How do you cover a surface that is oily in some places and polar right next door? That is the problem posed by this site on an IclR helix-turn-helix domain-containing protein from Bradyrhizobium. Its helices display aliphatic and aromatic side chains among hydroxyls, amides and charges, and a polar group that gives up its water generally needs a new partner.

Here is the target: MPQQPPKLYYIARLWIELSQQLERTMIPSTRARPSARSGLVQVGTAVFIGTVEDRPMTATNVADYIGIPRSTVIRHLRTLRRDGRVQEIGGALYRTSSRQLERMLRQDHRTAVKLVRSTSERLSRS

We start from this minibinder, with 78 residues and three helices: SDPLKETIRDALELLEELIERRKESGDDEEVRILRNSYRALERALEKLEENEDDDEVDAQAIVKLAFALHVIFRNYFV

Structure prediction before any mutation:
Amino acid sequence: MPQQPPKLYYIARLWIELSQQLERTMIPSTRARPSARSGLVQVGTAVFIGTVEDRPMTATNVADYIGIPRSTVIRHLRTLRRDGRVQEIGGALYRTSSRQLERMLRQDHRTAVKLVRSTSERLSRS
Amino acid sequence: SDPLKETIRDALELLEELIERRKESGDDEEVRILRNSYRALERALEKLEENEDDDEVDAQAIVKLAFALHVIFRNYFV
């Protein structure tokens, strides 16, 4: 009998597809070179996590959180702020903008929930 | 959100395993990054258990899961 793909295969598919969905939400497809898009998504995601936990982050906090250089984080924060995805608040803290929070709630989670549901079923069978 | 909770529990289990491996190899920076992801996911699971069928809670959990999956795979390919 052919062997079922390992759990890691299904998790890898989930990661790629969720990352693509987040990328579509956080980065307009025409603004960033492909090589920069992963860093922009990572920085945007870290800022989002801080925002929803009511612990907004400095550039240093983000750099420490995701493990990339602070200078790279600052560059990505400028891009995300220019595009209306994050906003700077007092004390050099960053939060996800209210507009971006609304986009993420409205646009992405139905498809992502469906994807997680199908992946969870495959994991249970492996 | 039952499938979402199950996926998060699986990811938490993988993160625990990776944290142990990186502690044994002395990679303190990666341990910190893995723990950041673990804590964010753990809090997401708590909120999902407290707030059944809440779209905002689901959406927040999915973003935290995506980050956790990124960190997990980075550890398998380095």

Every structure and every effect on binding you will meet here is calculated, and none is measured. At each step, a script mutates the best design so far, which we call the baseline. Mutations always refer to the binder.

We begin with P3L, in helix 1, which is computed to be unfavorable. Proline rests against the target's R117, whereas the leucine variant cannot be placed on the target reliably. Proline may help set the start of the helix, but we have no trustworthy new contacts to check that against. We keep proline.

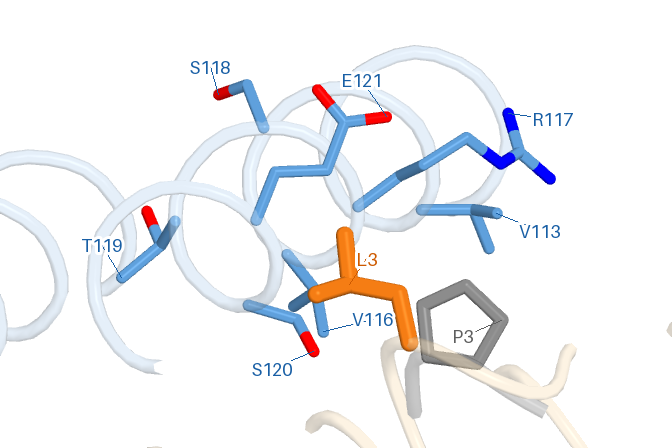
P3L laid onto the earlier design's pose near target V116 and R117, with the old side chain gray, the new one orange and target residues blue. Only one of the repeated predictions is pictured each time, with dashes for its possible hydrogen bonds; only those that persist from model to model count as bonds in the text.

One turn along, T7V gives a predicted gain. Threonine touches the target's V116, and valine touches both V116 and S120. Replacing a hydroxyl with a methyl keeps the branched shape and plausibly suits the nonpolar neighbor. Elsewhere, binder E6 gains a hydrogen bond to target S120, while binder H70 loses its packing against target W15. Valine enters the baseline.

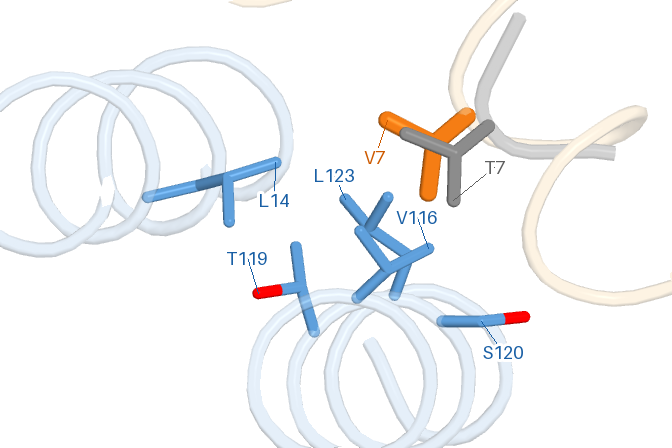
T7V beside target V116, T119 and S120.

Over in helix 3, E56Y leaves the score about where it is. Glutamate and tyrosine both lie against the target's L105, so the ring appears to find nothing extra to do. Glutamate stays.

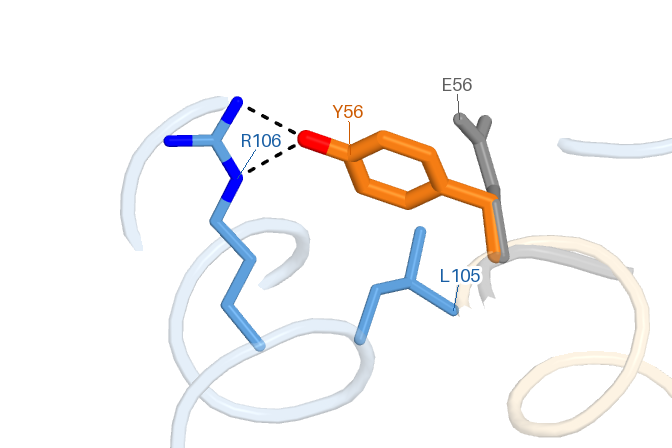
E56Y with target L105 and R106.

R43D reverses a charge in helix 2 and is computed to be roughly neutral. Arginine forms a salt bridge with the target's E53, but also sits near its positive R55. Aspartate gives up the bridge and puts a negative charge near E53. Each residue has a like-charged neighbor, which may partly explain the tie. We retain arginine.

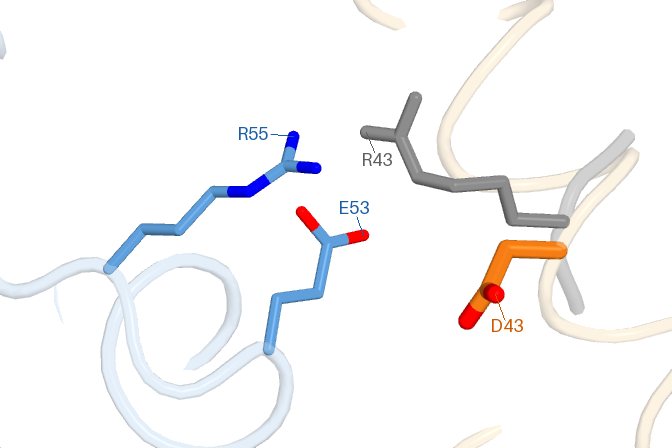
R43D near target E53 and R55.

With E56H, the prediction is again essentially unchanged. Histidine only grazes the target's L105, where glutamate makes fuller contact, suggesting that little depends on this touch. The mutation is not kept.

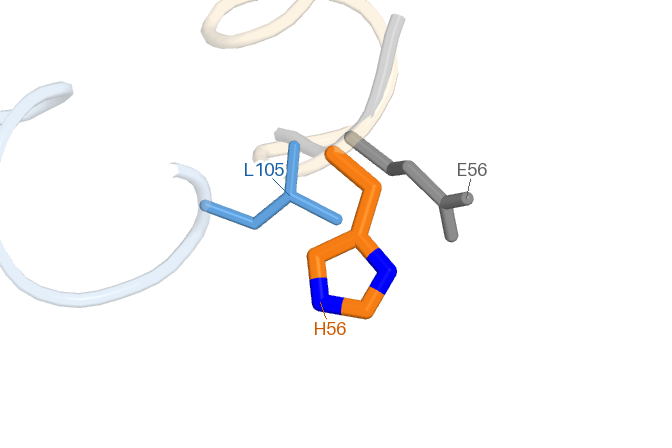
E56H next to target L105.

The next step, D10E+A66F+F67Y, is expected to hurt. In helix 1, glutamate preserves the salt bridge to target K7. In helix 3, the new phenylalanine trades target L18 for S19 and V41, and the tyrosine adds hydrogen bonds to the backbone of target Q42 and A46. Yet helix 2 loses hydrogen bonds to target D64 and Y65, along with some packing against I66. Perhaps the added bulk displaces that helix, though we cannot blame any one mutation. The baseline stands.

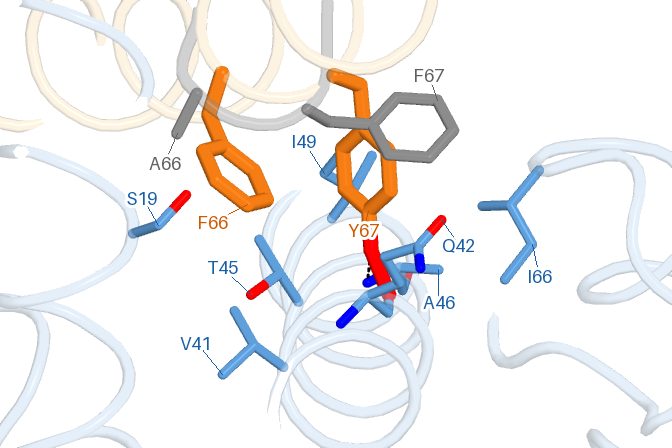
F67Y and A66F among target S19, V41, Q42, A46 and I49.

D10V+S37H+F67L is superior by the score. Valine exchanges the salt bridge to target K7 for packing against K7 and I11. In helix 2, where serine has no steady partner, histidine leans on target Y65 and hydrogen-bonds to its backbone, while binder N36 loses its hydrogen bonding there. Leucine keeps phenylalanine's contacts with target T45, I49, Y65 and I66, and adds Q42 and A46. Broader packing is a reasonable explanation, but the credit belongs to the set, and all three mutations go forward.

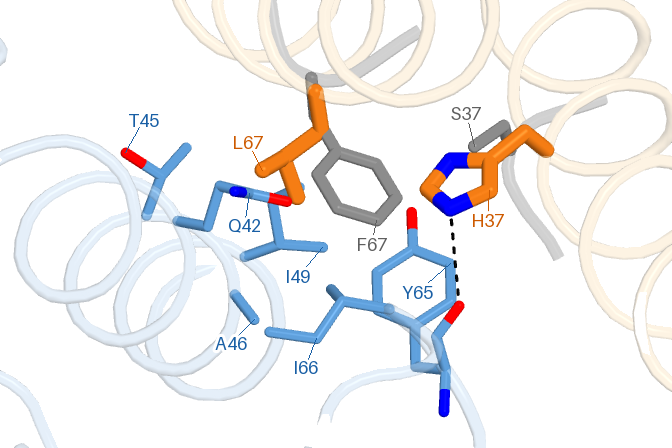
F67L and S37H with target Q42, T45, A46, I49, Y65 and I66.

Back in helix 1, V7H brings a large predicted loss. Valine now nestles among the target's V116, T119 and S120, and with histidine no dependable arrangement of the complex emerges. A polar ring is probably a poor match for that space, so valine remains.

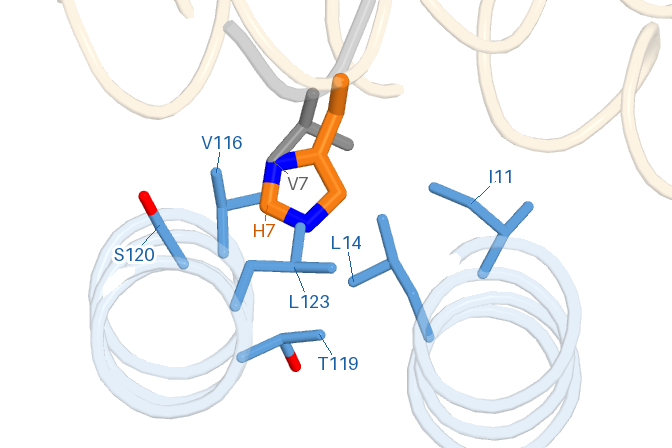
V7H near target I11, V116, T119 and S120.

H70M, in helix 3, makes no appreciable difference to the score. Histidine hydrogen-bonds to the target's W15 and S19 and lies against W15 and Q42. Methionine lacks those bonds but contacts target S19, V41 and Q42, so packing may compensate for the lost polar interactions. We stay with histidine.

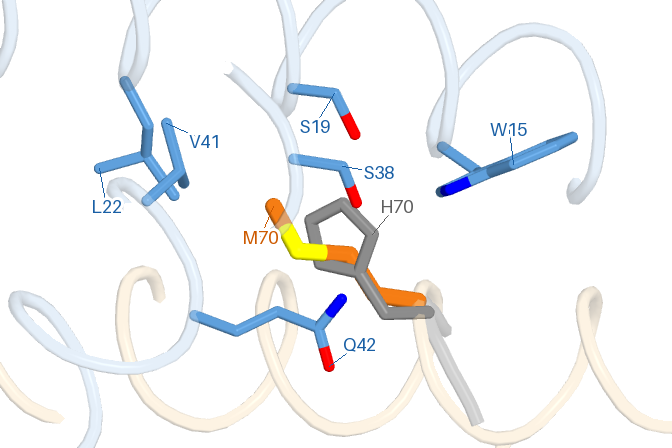
H70M among target W15, S19, V41 and Q42.

Now take L4W+V7I+R32H, which is computed to be strongly unfavorable. Tryptophan keeps target V116 and adds V113, while isoleucine trades target V116 for I11. In helix 2, histidine hydrogen-bonds to target D64, whose backbone is arginine's partner. Other contacts shift too, with binder V10, L14 and A59 losing target K7, I11 and H109, respectively. Bulkier residues may reseat helix 1, but the contacts do not explain so large a drop or single out a cause. We keep none of the three.

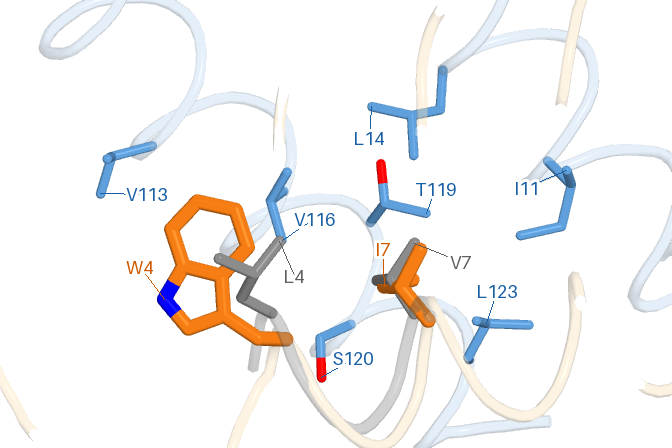
V7I and L4W with target I11, V113, V116, T119 and S120.

N36Y, in helix 2, is inferior by the score. Asparagine only brushes the target's D64 and Y65, and tyrosine settles against Y65. That looks like a fuller interface, so the contacts leave this result unexplained. Asparagine is retained.

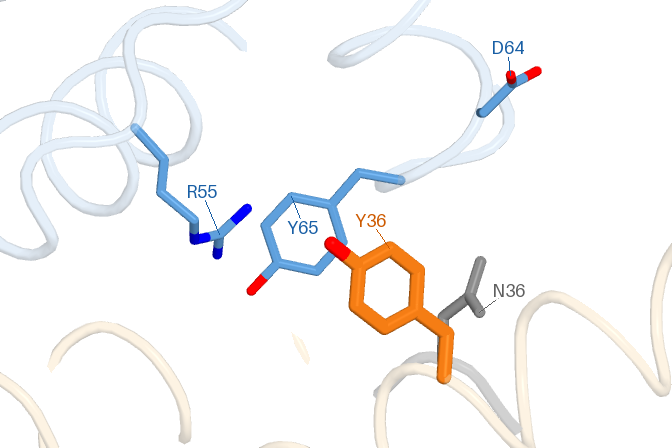
N36Y beside target D64 and Y65.

Near the end of helix 3, R74S is expected to hurt. Arginine donates a hydrogen bond to the backbone of target I66, whereas serine makes no lasting contact. It is presumably too short to span the gap, and we keep arginine.

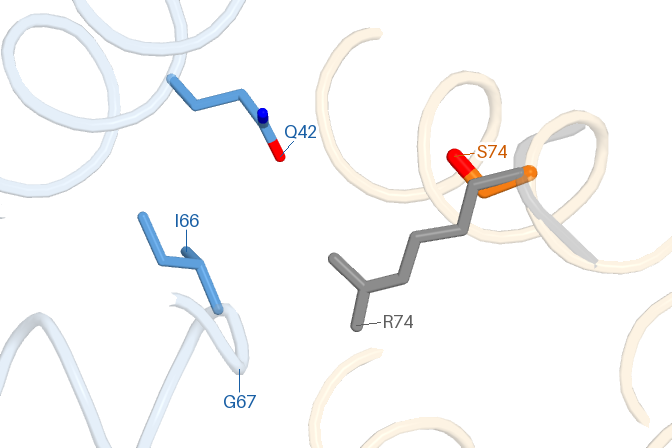
R74S with target Q42, I66 and G67.

L4K comes out about level with the baseline. Both residues touch the target's V116 from helix 1, probably because lysine's hydrocarbon stem can stand in for leucine while its charge stays in water. Leucine remains in place.

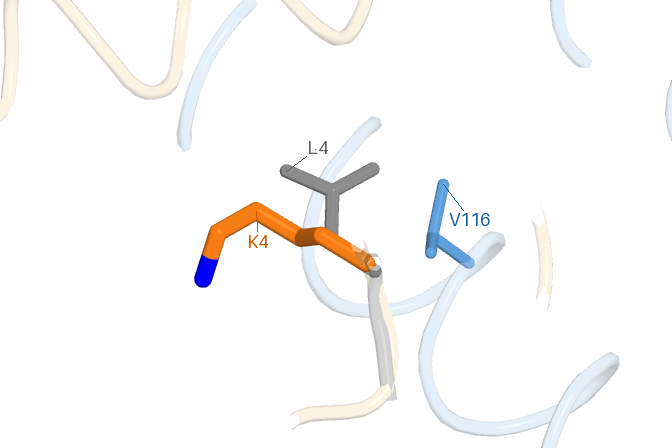
L4K next to target V116.

For E6S, on the same helix, the computed effect is negligible. Glutamate hydrogen-bonds to the target's S120, which serine hardly reaches. That bond seems to be worth little by itself, as often happens where water can compete. The baseline is unchanged.

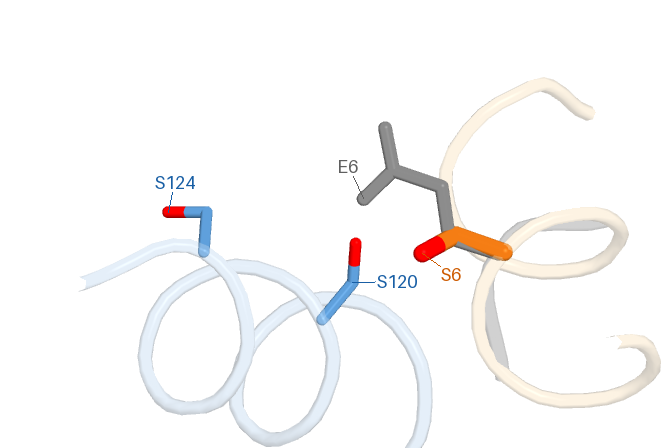
E6S near target S120 and S124.

Next door, V7K is far inferior by the score. We remove the valine that fits against target V116, T119 and S120, and the resulting complex is too uncertain to read contacts from. As with histidine, a larger and more polar side chain seems hard to accommodate here. We hold on to valine.

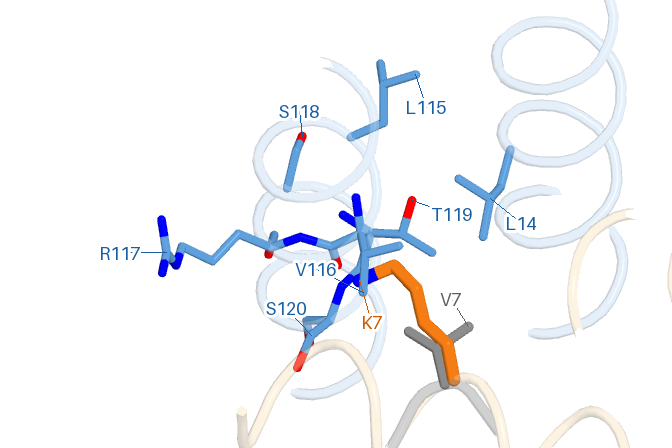
V7K laid onto the earlier design's pose, near target V116, T119 and S120.

In helix 3, D55N+L65K+A66L produces a large predicted loss. The original residues make only glancing contacts: aspartate with target H109, leucine with target L14, and alanine with target L18 and L22. The variant has no reliable docking geometry. A charge beside a nonpolar patch could be responsible, as could crowding where alanine sits, but this step cannot separate the causes. All three are discarded.

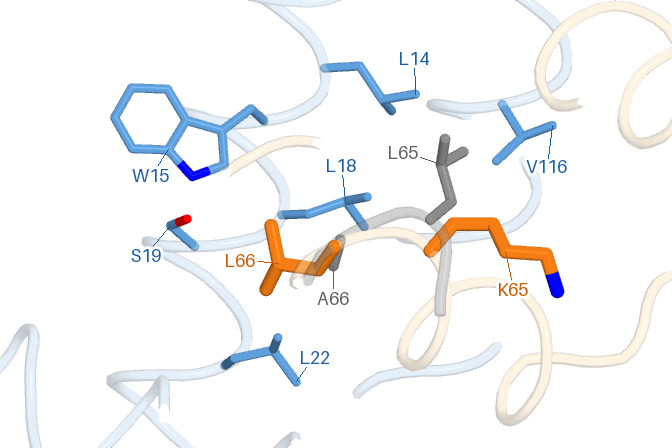
A66L and L65K with target L14, W15, L18 and L22.

Returning to helix 1, E6H is computed to be favorable. Like glutamate, histidine hydrogen-bonds to the target's S120, but it also packs against S120 and L123. Since serine gives up that bond at no evident cost, the ring's added packing is the likelier source of the gain. Distant contacts change as well, including a restored salt bridge between binder R43 and target E53. Histidine joins the baseline.

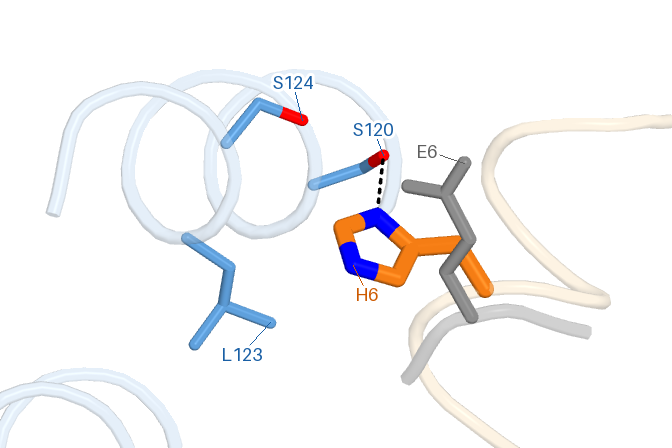
E6H beside target S120, L123 and S124.

L69G, in helix 3, is a predicted loss. Leucine covers the target's I11, L14 and W15, while glycine scarcely meets I11 and W15. Binder V7, L67 and F73 also lose some packing. Removing the side chain likely leaves a hydrophobic gap, and glycine may loosen the helix. Leucine stays.

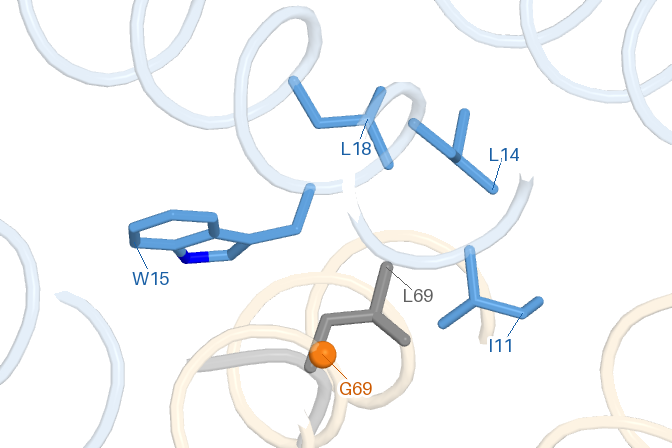
L69G facing target I11, L14, W15 and L18.

On the same helix, V63S is expected to help. Valine contacts the target's T45, F48 and M104, and serine contacts F48 and I49. Helix 2 adjusts too: binder N36 gains a hydrogen bond to the backbone of target D64, and binder H37 and A40 meet target I66 and Y65, respectively. Some contacts go, including binder R43's salt bridge. The smaller side chain may let the binder settle differently, though the local contacts alone do not explain the gain. Serine is carried forward.

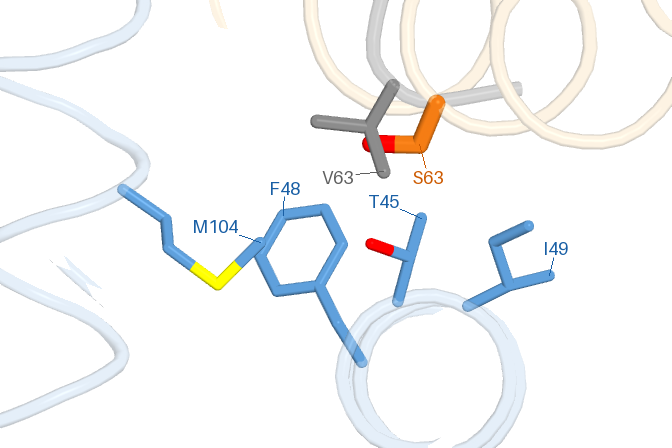
V63S among target T45, F48, I49 and M104.

That brings us to the best design of the run, E6H+T7V+D10V+S37H+V63S+F67L. It is far superior to the start by the score, and its interface is predicted with confidence.

Its sequence is: SDPLKHVIRVALELLEELIERRKESGDDEEVRILRNHYRALERALEKLEENEDDDEVDAQAISKLALALHVIFRNYFV

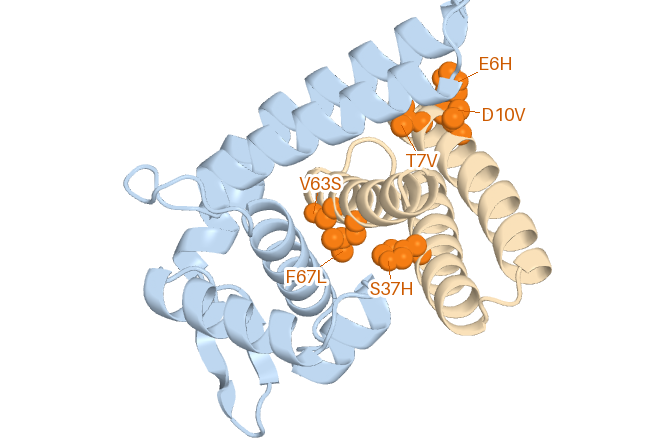
The whole final complex, with the target pale blue, the binder pale orange and side chains that differ from the start as orange spheres.

So what does this target want from a binder? On helix 1, the predictions favor a compact nonpolar residue at position 7, against target V116, T119 and S120. Valine is preferred to threonine there, and strongly preferred to histidine or lysine. At position 6, they favor histidine, which both hydrogen-bonds to target S120 and packs against L123.

On helix 3, they favor hydrophobic bulk at position 69 over glycine, facing target L14 and W15, and serine over valine at position 63. Binder I62 and F73 also supply nonpolar packing in the model, though neither is varied. Binder V10, H37 and L67 are favored as a group: aliphatic side chains toward target I11 and I49, and a hydrogen-bonding ring at target Y65. Arginine is preferred to serine at binder position 74, although its backbone hydrogen bond is absent from the final model.

Binder positions 4, 43, 56 and 70 tolerate the replacements tried. The predictions argue against leucine at position 3 and tyrosine at 36, and they suggest caution in enlarging binder A66, though that evidence comes only from combined mutations. Above all, they favor side chains sized to their space, since extra contacts alone do not ensure a predicted gain.